Editing an antibody Fv against a GNAT family acetyltransferase

Target, a GNAT family acetyltransferase from Sporolactobacillus terrae: MIRSAIPSDILALKDLCTQLGYEEKEAAIKQRLHYILNNPDNGFFVYEAQSGCVCGWAHIFGKHFLEGVYAELGGIVVDHAHRRQGIGRQLLEACEHWAVQHSYSELRVRSGGTREQAHQFYLQLGYENIKWQKVFKRRLT

Starting Fv, numbered sequentially along each chain: VH: QVQLQESGAGLVKPSETLSLTCGVAGGSMSGYYWSWIRQPPGKGLEWIGEIFTDGSAYYNPSLKSRVTISVDTSKSQFSLKLSSVTAADTAVYYCARDGDASGLIPGLLYWGQGTLVTVSS VL: DIQMTQSPSILSASVGDRVTITCRASQSVSVGPAWYQQKPGKAPTLVIYDSKFLHSGVPSRFSGTESGTEFTLTISSLQPDDFATYYCQQPSSNQWTFGQGTKLEIK

In silico complex, binder last:
Amino acid sequence: MIRSAIPSDILALKDLCTQLGYEEKEAAIKQRLHYILNNPDNGFFVYEAQSGCVCGWAHIFGKHFLEGVYAELGGIVVDHAHRRQGIGRQLLEACEHWAVQHSYSELRVRSGGTREQAHQFYLQLGYENIKWQKVFKRRLT
Amino acid sequence: QVQLQESGAGLVKPSETLSLTCGVAGGSMSGYYWSWIRQPPGKGLEWIGEIFTDGSAYYNPSLKSRVTISVDTSKSQFSLKLSSVTAADTAVYYCARDGDASGLIPGLLYWGQGTLVTVSS
Amino acid sequence: DIQMTQSPSILSASVGDRVTITCRASQSVSVGPAWYQQKPGKAPTLVIYDSKFLHSGVPSRFSGTESGTEFTLTISSLQPDDFATYYCQQPSSNQWTFGQGTKLEIK
């Protein structure tokens, strides 16, 4: 079952991040989730199994630039033990529905250059490959 | 282009442990599942198990008691150990890359060329 | 556990034929199977994933369908390069199960 995330999901969300190899402090995840949940321009969905297990999440948010506005998929994660049950697709559909409900006319997904199957999947769903980008980072503190 | 290559002893004695390593080149291992598959001569494919780069492993129930899969991302490698082998474990062994953490698209896109392991006294 | 039963075991056909290979799951699956082509002495190659999505570079004469627990791979006009063994693979729940394979032979 897909639902919006709530503050009590923090421990499950931390566990899912750890499965991805990200060691995040609980306080940091709590602060980020609080920001996301209190920002109407962000949607954060979880998949809750019949057992009550939170076994996946997805993040969708609006991007507002002077030259354009669109929704962006921030990420989709499915618990190792619950993958291959269609949960990722249900989370993606929830994000697409959110974007339509919030009057976004397009949704963008960033996908790494070596993810050929993901690229073909999005094309077959009607997404268009529009560009590639390099990402540069500088530490400011 | 991700490239996979199996390596290890091609002959293993009965009751001993079969040990193989898959080297991964041309891309990062992080964020993907990595699988072992085998094929006895003249027979079909059998999935052995898989591992995610966090070390979480999942195994074919029929082999689970004898199988260990491990990953070392610093060496861009993952490995297979199959204990207490018999002649029935003689097969071509393949490594492969599976999907990522999004769970959107399953499928074994990149395969190694395979290596024959014979279990014989 | 979900078992994939693949039929036929051997299929004899001529160039230009339309051929269909069937894979049946023992119970419902949330994500459709992948299909692989394997030539003698070679590793399998991905043809279709999630029952109907063609892998990049696969000719459009290949297609997949699903109906309930029945999944098909169809080659609309068989070419010489298509003679191989085909496997379906169910991606369900912590376990990959291959079908038994279908050897597609020249008649």

All structures, gains, losses and neutral effects described here were computed, not measured.

Round 1. Heavy-chain Y33F underperformed the starting Fv in silico. It kept the aromatic ring in CDR-H1 but removed the hydroxyl. Neither Fv could be placed reliably on the target, so the loss could not be traced to a contact.

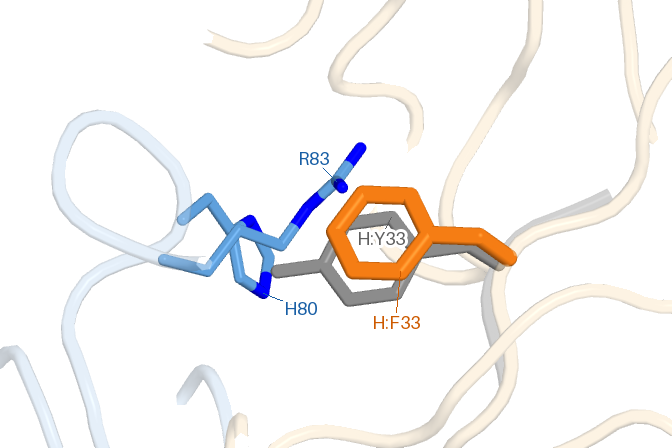
Heavy-chain Y33F with target His80 and Arg83, showing the old side chain in gray, the new in orange and target residues in blue. Dashes in these pictures mark polar contacts in a single prediction; the discussion ignores those that don't recur across predictions.

Round 2. Heavy-chain D100E gave a predicted loss against the parent sequence, still the starting Fv. This CDR-H3 side chain kept its charge and grew by a methylene, but its partners were uncertain.

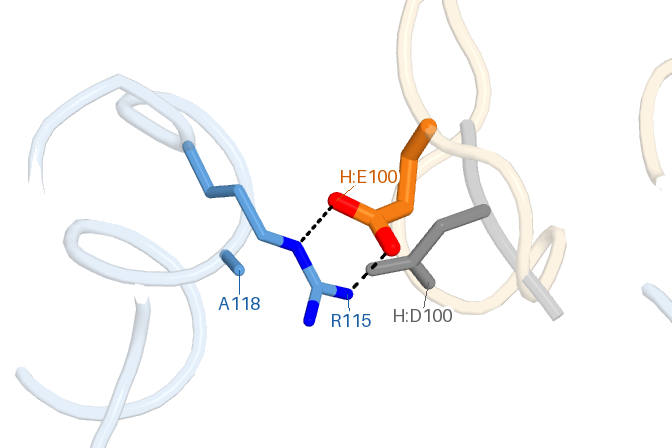
Heavy-chain D100E with target Arg115 and Ala118.

Round 3. Heavy-chain S102H and light-chain S30N together reduced predicted binding. Larger polar groups replaced serines in CDR-H3 and CDR-L1. The binding orientation remained unresolved, and their effects could not be separated.

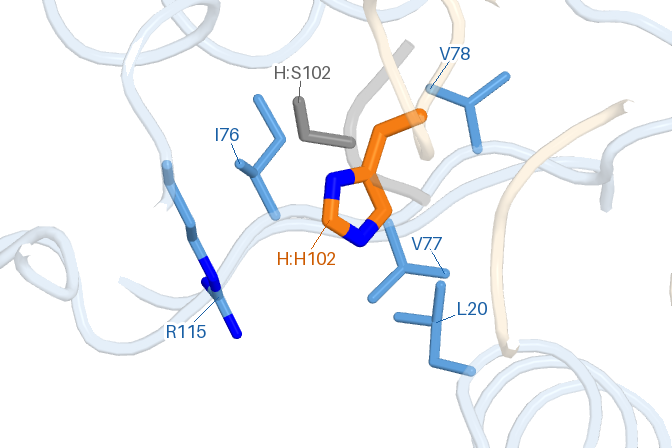
Heavy-chain S102H with target Leu20, Ile76, Val77, Val78 and Arg115.

Round 4. With heavy-chain L104F and I105L, the Fv was predicted to bind worse. Both CDR-H3 positions stayed hydrophobic while changing shape, but no trustworthy complex showed which change mattered.

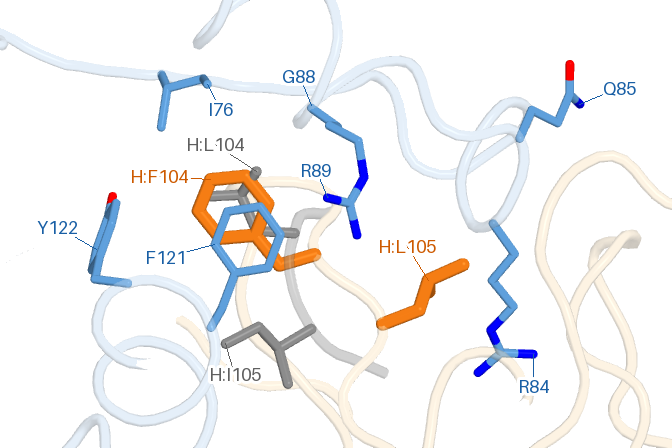
Heavy-chain L104F and I105L with target residues including Ile76, Gly88, Arg89 and Phe121.

Round 5. Heavy-chain D100Y underperformed the parent sequence in silico. A neutral ring, like the longer acid before it, was a poorer substitute for aspartate. This suggested a preference for a short carboxylate, although dependable contacts were lacking.

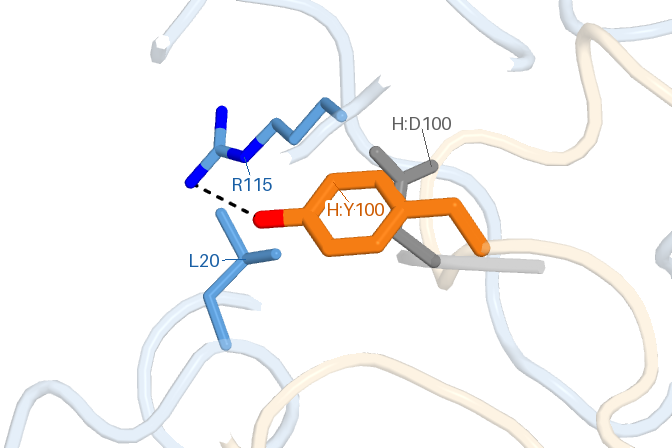
Heavy-chain D100Y with target Leu20 and Arg115.

Round 6. Light-chain Y49L and F53R produced a predicted loss. They removed aromatic rings from the framework and CDR-L2 and added a positive charge. The modelled complex was too uncertain to explain the result.

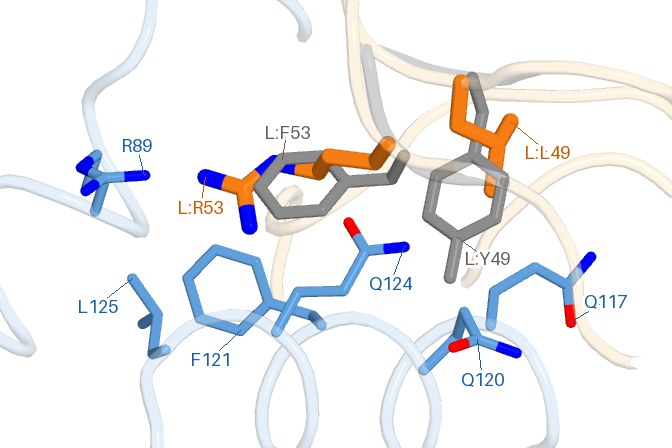
Light-chain Y49L and F53R with target residues including Gln117, Phe121, Gln124 and Leu125.

Round 7. Heavy-chain L104V reduced predicted binding. The shorter, beta-branched valine may have given CDR-H3 too little hydrophobic reach, though no reliable structure supported this.

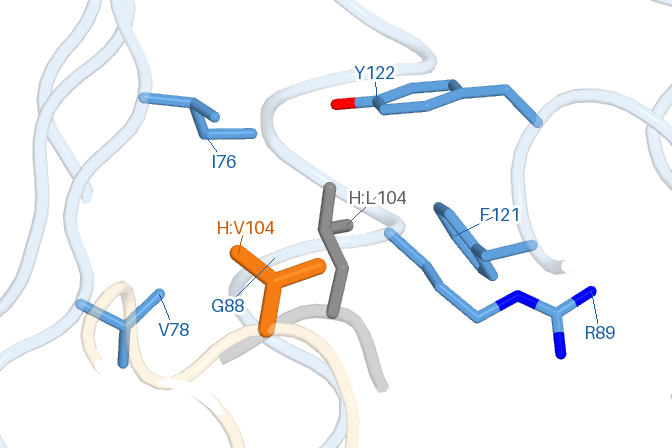
Heavy-chain L104V with target Ile76, Val78, Gly88, Arg89, Phe121 and Tyr122.

Round 8. Heavy-chain Y33F combined with light-chain Y49R was predicted to bind worse. The CDR-H1 edit had already lost on its own, and without a settled orientation the framework arginine's role was unclear. The starting Fv remained the parent sequence.

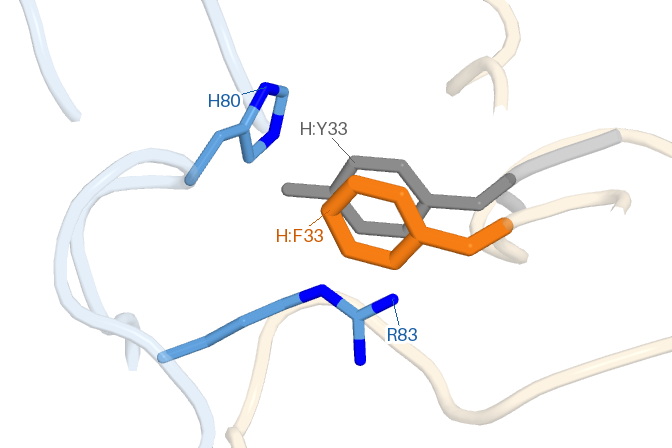
Heavy-chain Y33F with target His80 and Arg83.

Round 9. Heavy-chain A101P outperformed the parent sequence in silico and was carried forward. The Fv now docked in a credible orientation. In CDR-H3, Pro101 rested against target Leu20, and its backbone hydrogen-bonded to that of Val78 in a target strand. Proline restricts backbone rotation, so it may have held the loop in a shape suited to this pairing.

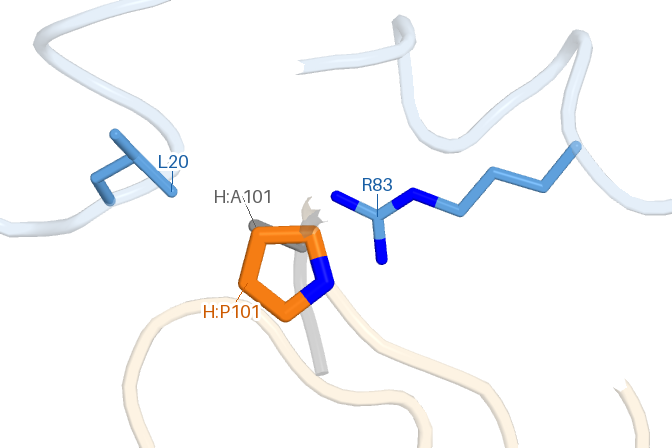
Heavy-chain A101P with target Leu20 and Arg83.

Round 10. Heavy-chain G103D brought a large predicted gain and joined the parent sequence. The CDR-H3 glycine had only grazed target Val78, Arg83 and Gly88. Aspartate fitted against them and hydrogen-bonded to the backbone of target Arg84, Ile87 and Gly88, where a loop enters a helix. Backbone NH groups left unpaired at the start of a helix suit a carboxylate, which probably explained the gain. Heavy-chain Leu104 also reached target Leu92, while hydrogen bonds from light-chain Ser92 to target Arg84 and from light-chain Ser93 to target Gln85 were lost.

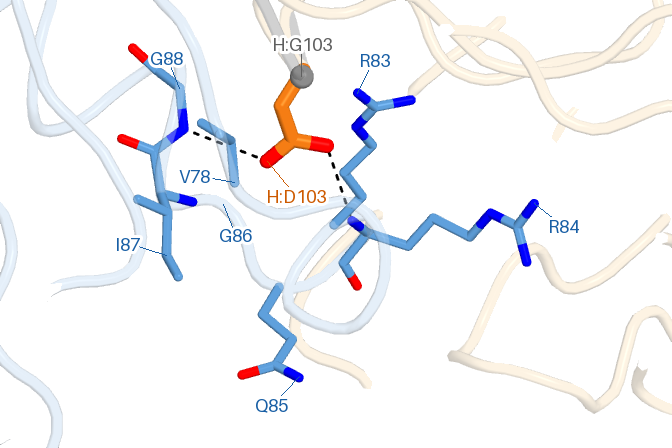
Heavy-chain G103D with target Val78 and Arg83 through Gly88.

Round 11. Light-chain S92E left predicted binding essentially unchanged and was not kept. Like serine, the CDR-L3 glutamate only brushed target Arg84. Although their charges were opposite, no salt bridge formed.

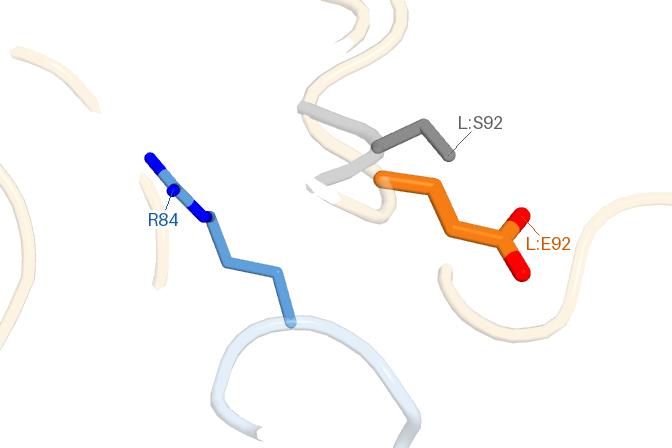
Light-chain S92E with target Arg84.

Round 12. Light-chain F53W underperformed in silico. The CDR-L2 phenylalanine had lain against target Phe121, Gln124 and Leu125 on a helix, whereas tryptophan retained only Gln124. Heavy-chain Leu104 also lost contact with target Arg89, although light-chain Ser92 regained its backbone hydrogen bond to target Arg84. The larger indole apparently fitted this helical surface less well.

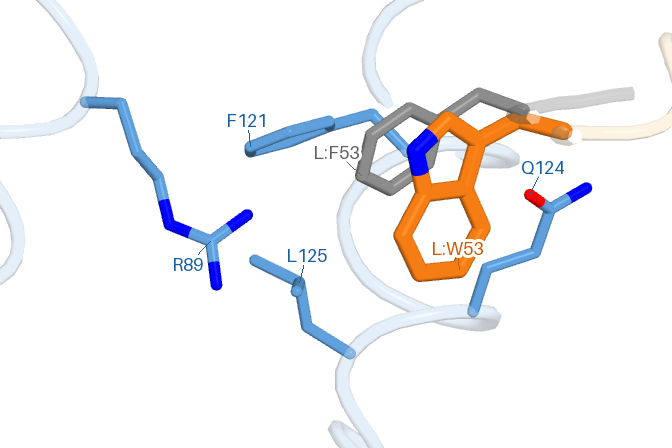
Light-chain F53W with target Arg89, Phe121, Gln124 and Leu125.

Round 13. Heavy-chain P101F with light-chain F53L reduced predicted binding. Phe101 kept proline's contacts and added target Val77, while Leu53 held target Gln124 but lost Phe121 and Leu125. Elsewhere, heavy-chain Gly31 lost its backbone hydrogen bonds to target Gln19 and Arg83, and heavy-chain Phe52 parted from Gln19. New contacts from heavy-chain Tyr33 and Glu50 to target Arg83, and from heavy-chain Asp54 to target His80, evidently did not compensate. This round alone could not assign the loss to either edit.

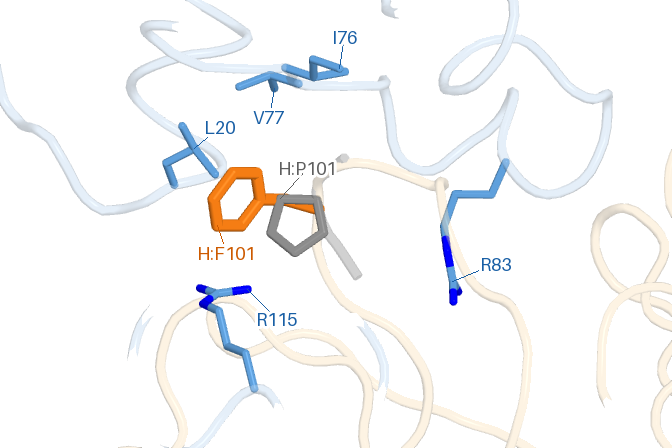
Heavy-chain P101F with target Leu20, Ile76, Val77, Arg83 and Arg115.

Round 14. Heavy-chain F52D caused a large predicted loss. The CDR-H2 ring had packed against target Gln19 and His80, whereas aspartate offered only a hydrogen bond to His80. Heavy-chain Asp54 lost its own bond to that histidine, and heavy-chain Leu104 lost contact with target Arg89. A small charged group seemed unable to replace the ring's broad packing surface.

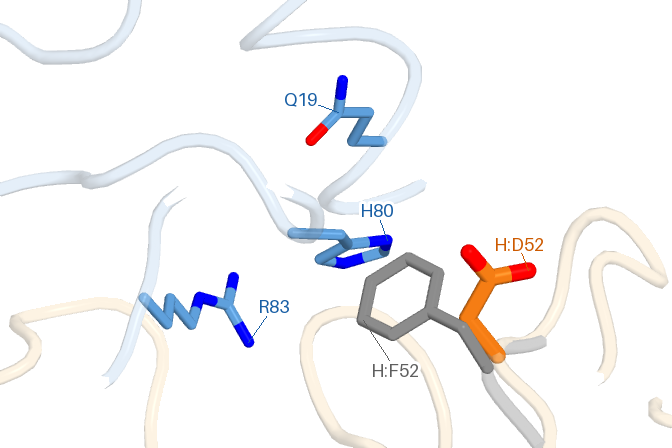
Heavy-chain F52D with target Gln19, His80 and Arg83.

Round 15. With heavy-chain P101L, the Fv was predicted to bind worse. Leucine kept proline's contacts and added target Val77. Heavy-chain Tyr33 packed against target Arg83, heavy-chain Glu50 formed a salt bridge with it, and heavy-chain Ser56 met target His80. Yet, as in round 13, heavy-chain Gly31 lost its hydrogen bonds and heavy-chain Phe52 lost target Gln19. The repetition suggested that a bulkier, less constrained residue at position 101 gained local contact at the neighbouring loops' expense.

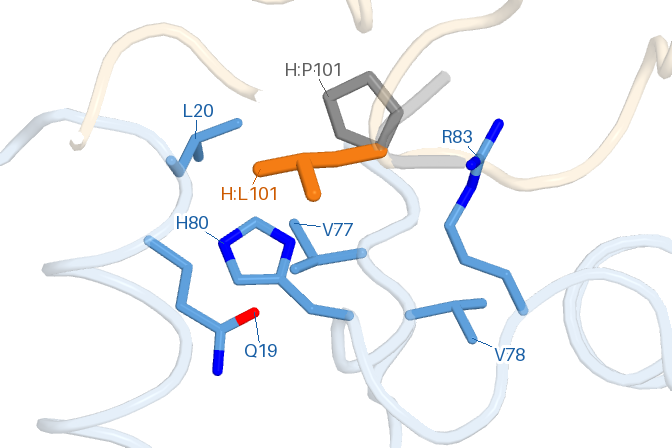
Heavy-chain P101L with target Gln19, Leu20, Val77, Val78, His80 and Arg83.

Round 16. Heavy-chain S30R and Y33L, both in CDR-H1, improved predicted binding and were carried forward. Arg30, like serine, only skimmed target Gln19, Leu20 and Gly21. Leu33 kept tyrosine's packing against target His80 but not its hydrogen bond, and heavy-chain Asp54 also lost its bond to that histidine. Instead, heavy-chain Tyr58 hydrogen-bonded to target His80 and packed against it and Ala81. The smaller leucine may have allowed this rearrangement, but neither edit was tested alone.

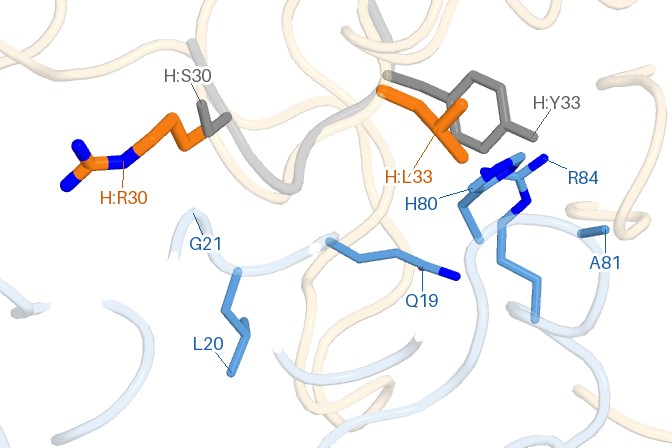
Heavy-chain S30R and Y33L with target Gln19, Leu20, Gly21, His80, Ala81 and Arg84.

Round 17. After light-chain F53L, predicted binding was about the same, and the parent sequence was retained. Leucine preserved the contacts with target Phe121, Gln124 and Leu125, so an aromatic ring appeared unnecessary here. This pointed toward heavy-chain P101F as the liability in round 13, although the parent sequence had since changed.

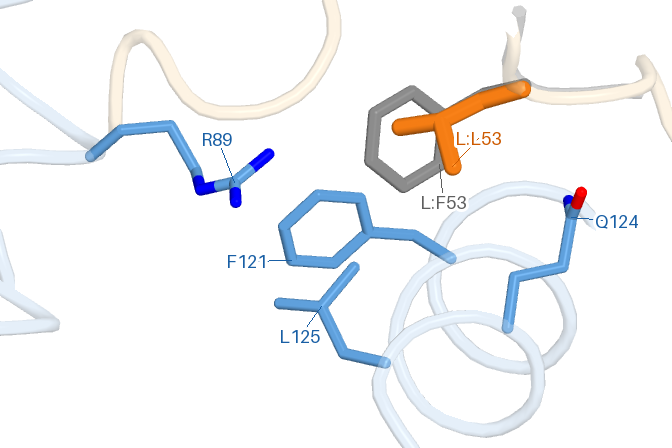
Light-chain F53L with target Arg89, Phe121, Gln124 and Leu125.

The best design came from round 16 and carried heavy-chain S30R, Y33L, A101P and G103D. It had a confidently modelled interface and was predicted to bind far better than the starting Fv.

Its sequence: VH: QVQLQESGAGLVKPSETLSLTCGVAGGSMRGYLWSWIRQPPGKGLEWIGEIFTDGSAYYNPSLKSRVTISVDTSKSQFSLKLSSVTAADTAVYYCARDGDPSDLIPGLLYWGQGTLVTVSS VL: DIQMTQSPSILSASVGDRVTITCRASQSVSVGPAWYQQKPGKAPTLVIYDSKFLHSGVPSRFSGTESGTEFTLTISSLQPDDFATYYCQQPSSNQWTFGQGTKLEIK

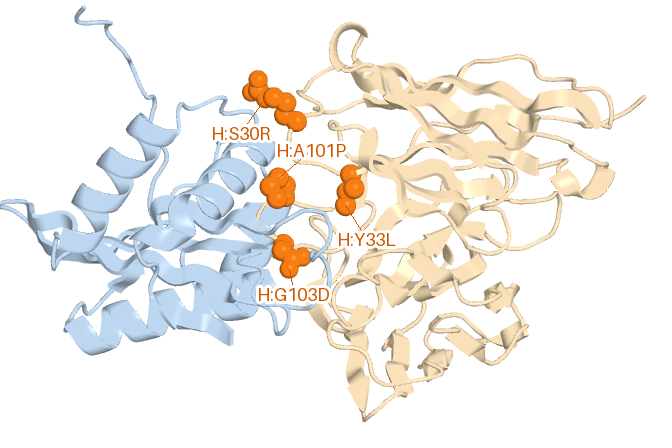
The whole final complex, with the target in pale blue, the Fv in pale orange and side chains that differ from the start as orange spheres.

Against this target, the predictions favored an interface anchored by CDR-H3: a proline at heavy-chain 101 beside target Leu20 and Val78, and above all an aspartate at heavy-chain 103 meeting the target backbone between Arg84 and Gly88. In the final model, heavy-chain Asp100 formed a salt bridge with target Arg115, as heavy-chain Glu50 and Asp98 did with target Arg84, while hydrophobic heavy-chain Leu104 and Ile105 covered the helical surface around target Phe121.

Around this anchor, the predictions favored enclosing target His80 with heavy-chain Phe52, Leu33 and Tyr58, and facing target Phe121 and Leu125 with phenylalanine or leucine at light-chain 53. They disfavored aspartate at heavy-chain 52 most strongly, and also bulky replacements for heavy-chain Pro101 and tryptophan at light-chain 53. With less structural support, they argued against enlarging heavy-chain Asp100 or shortening heavy-chain Leu104.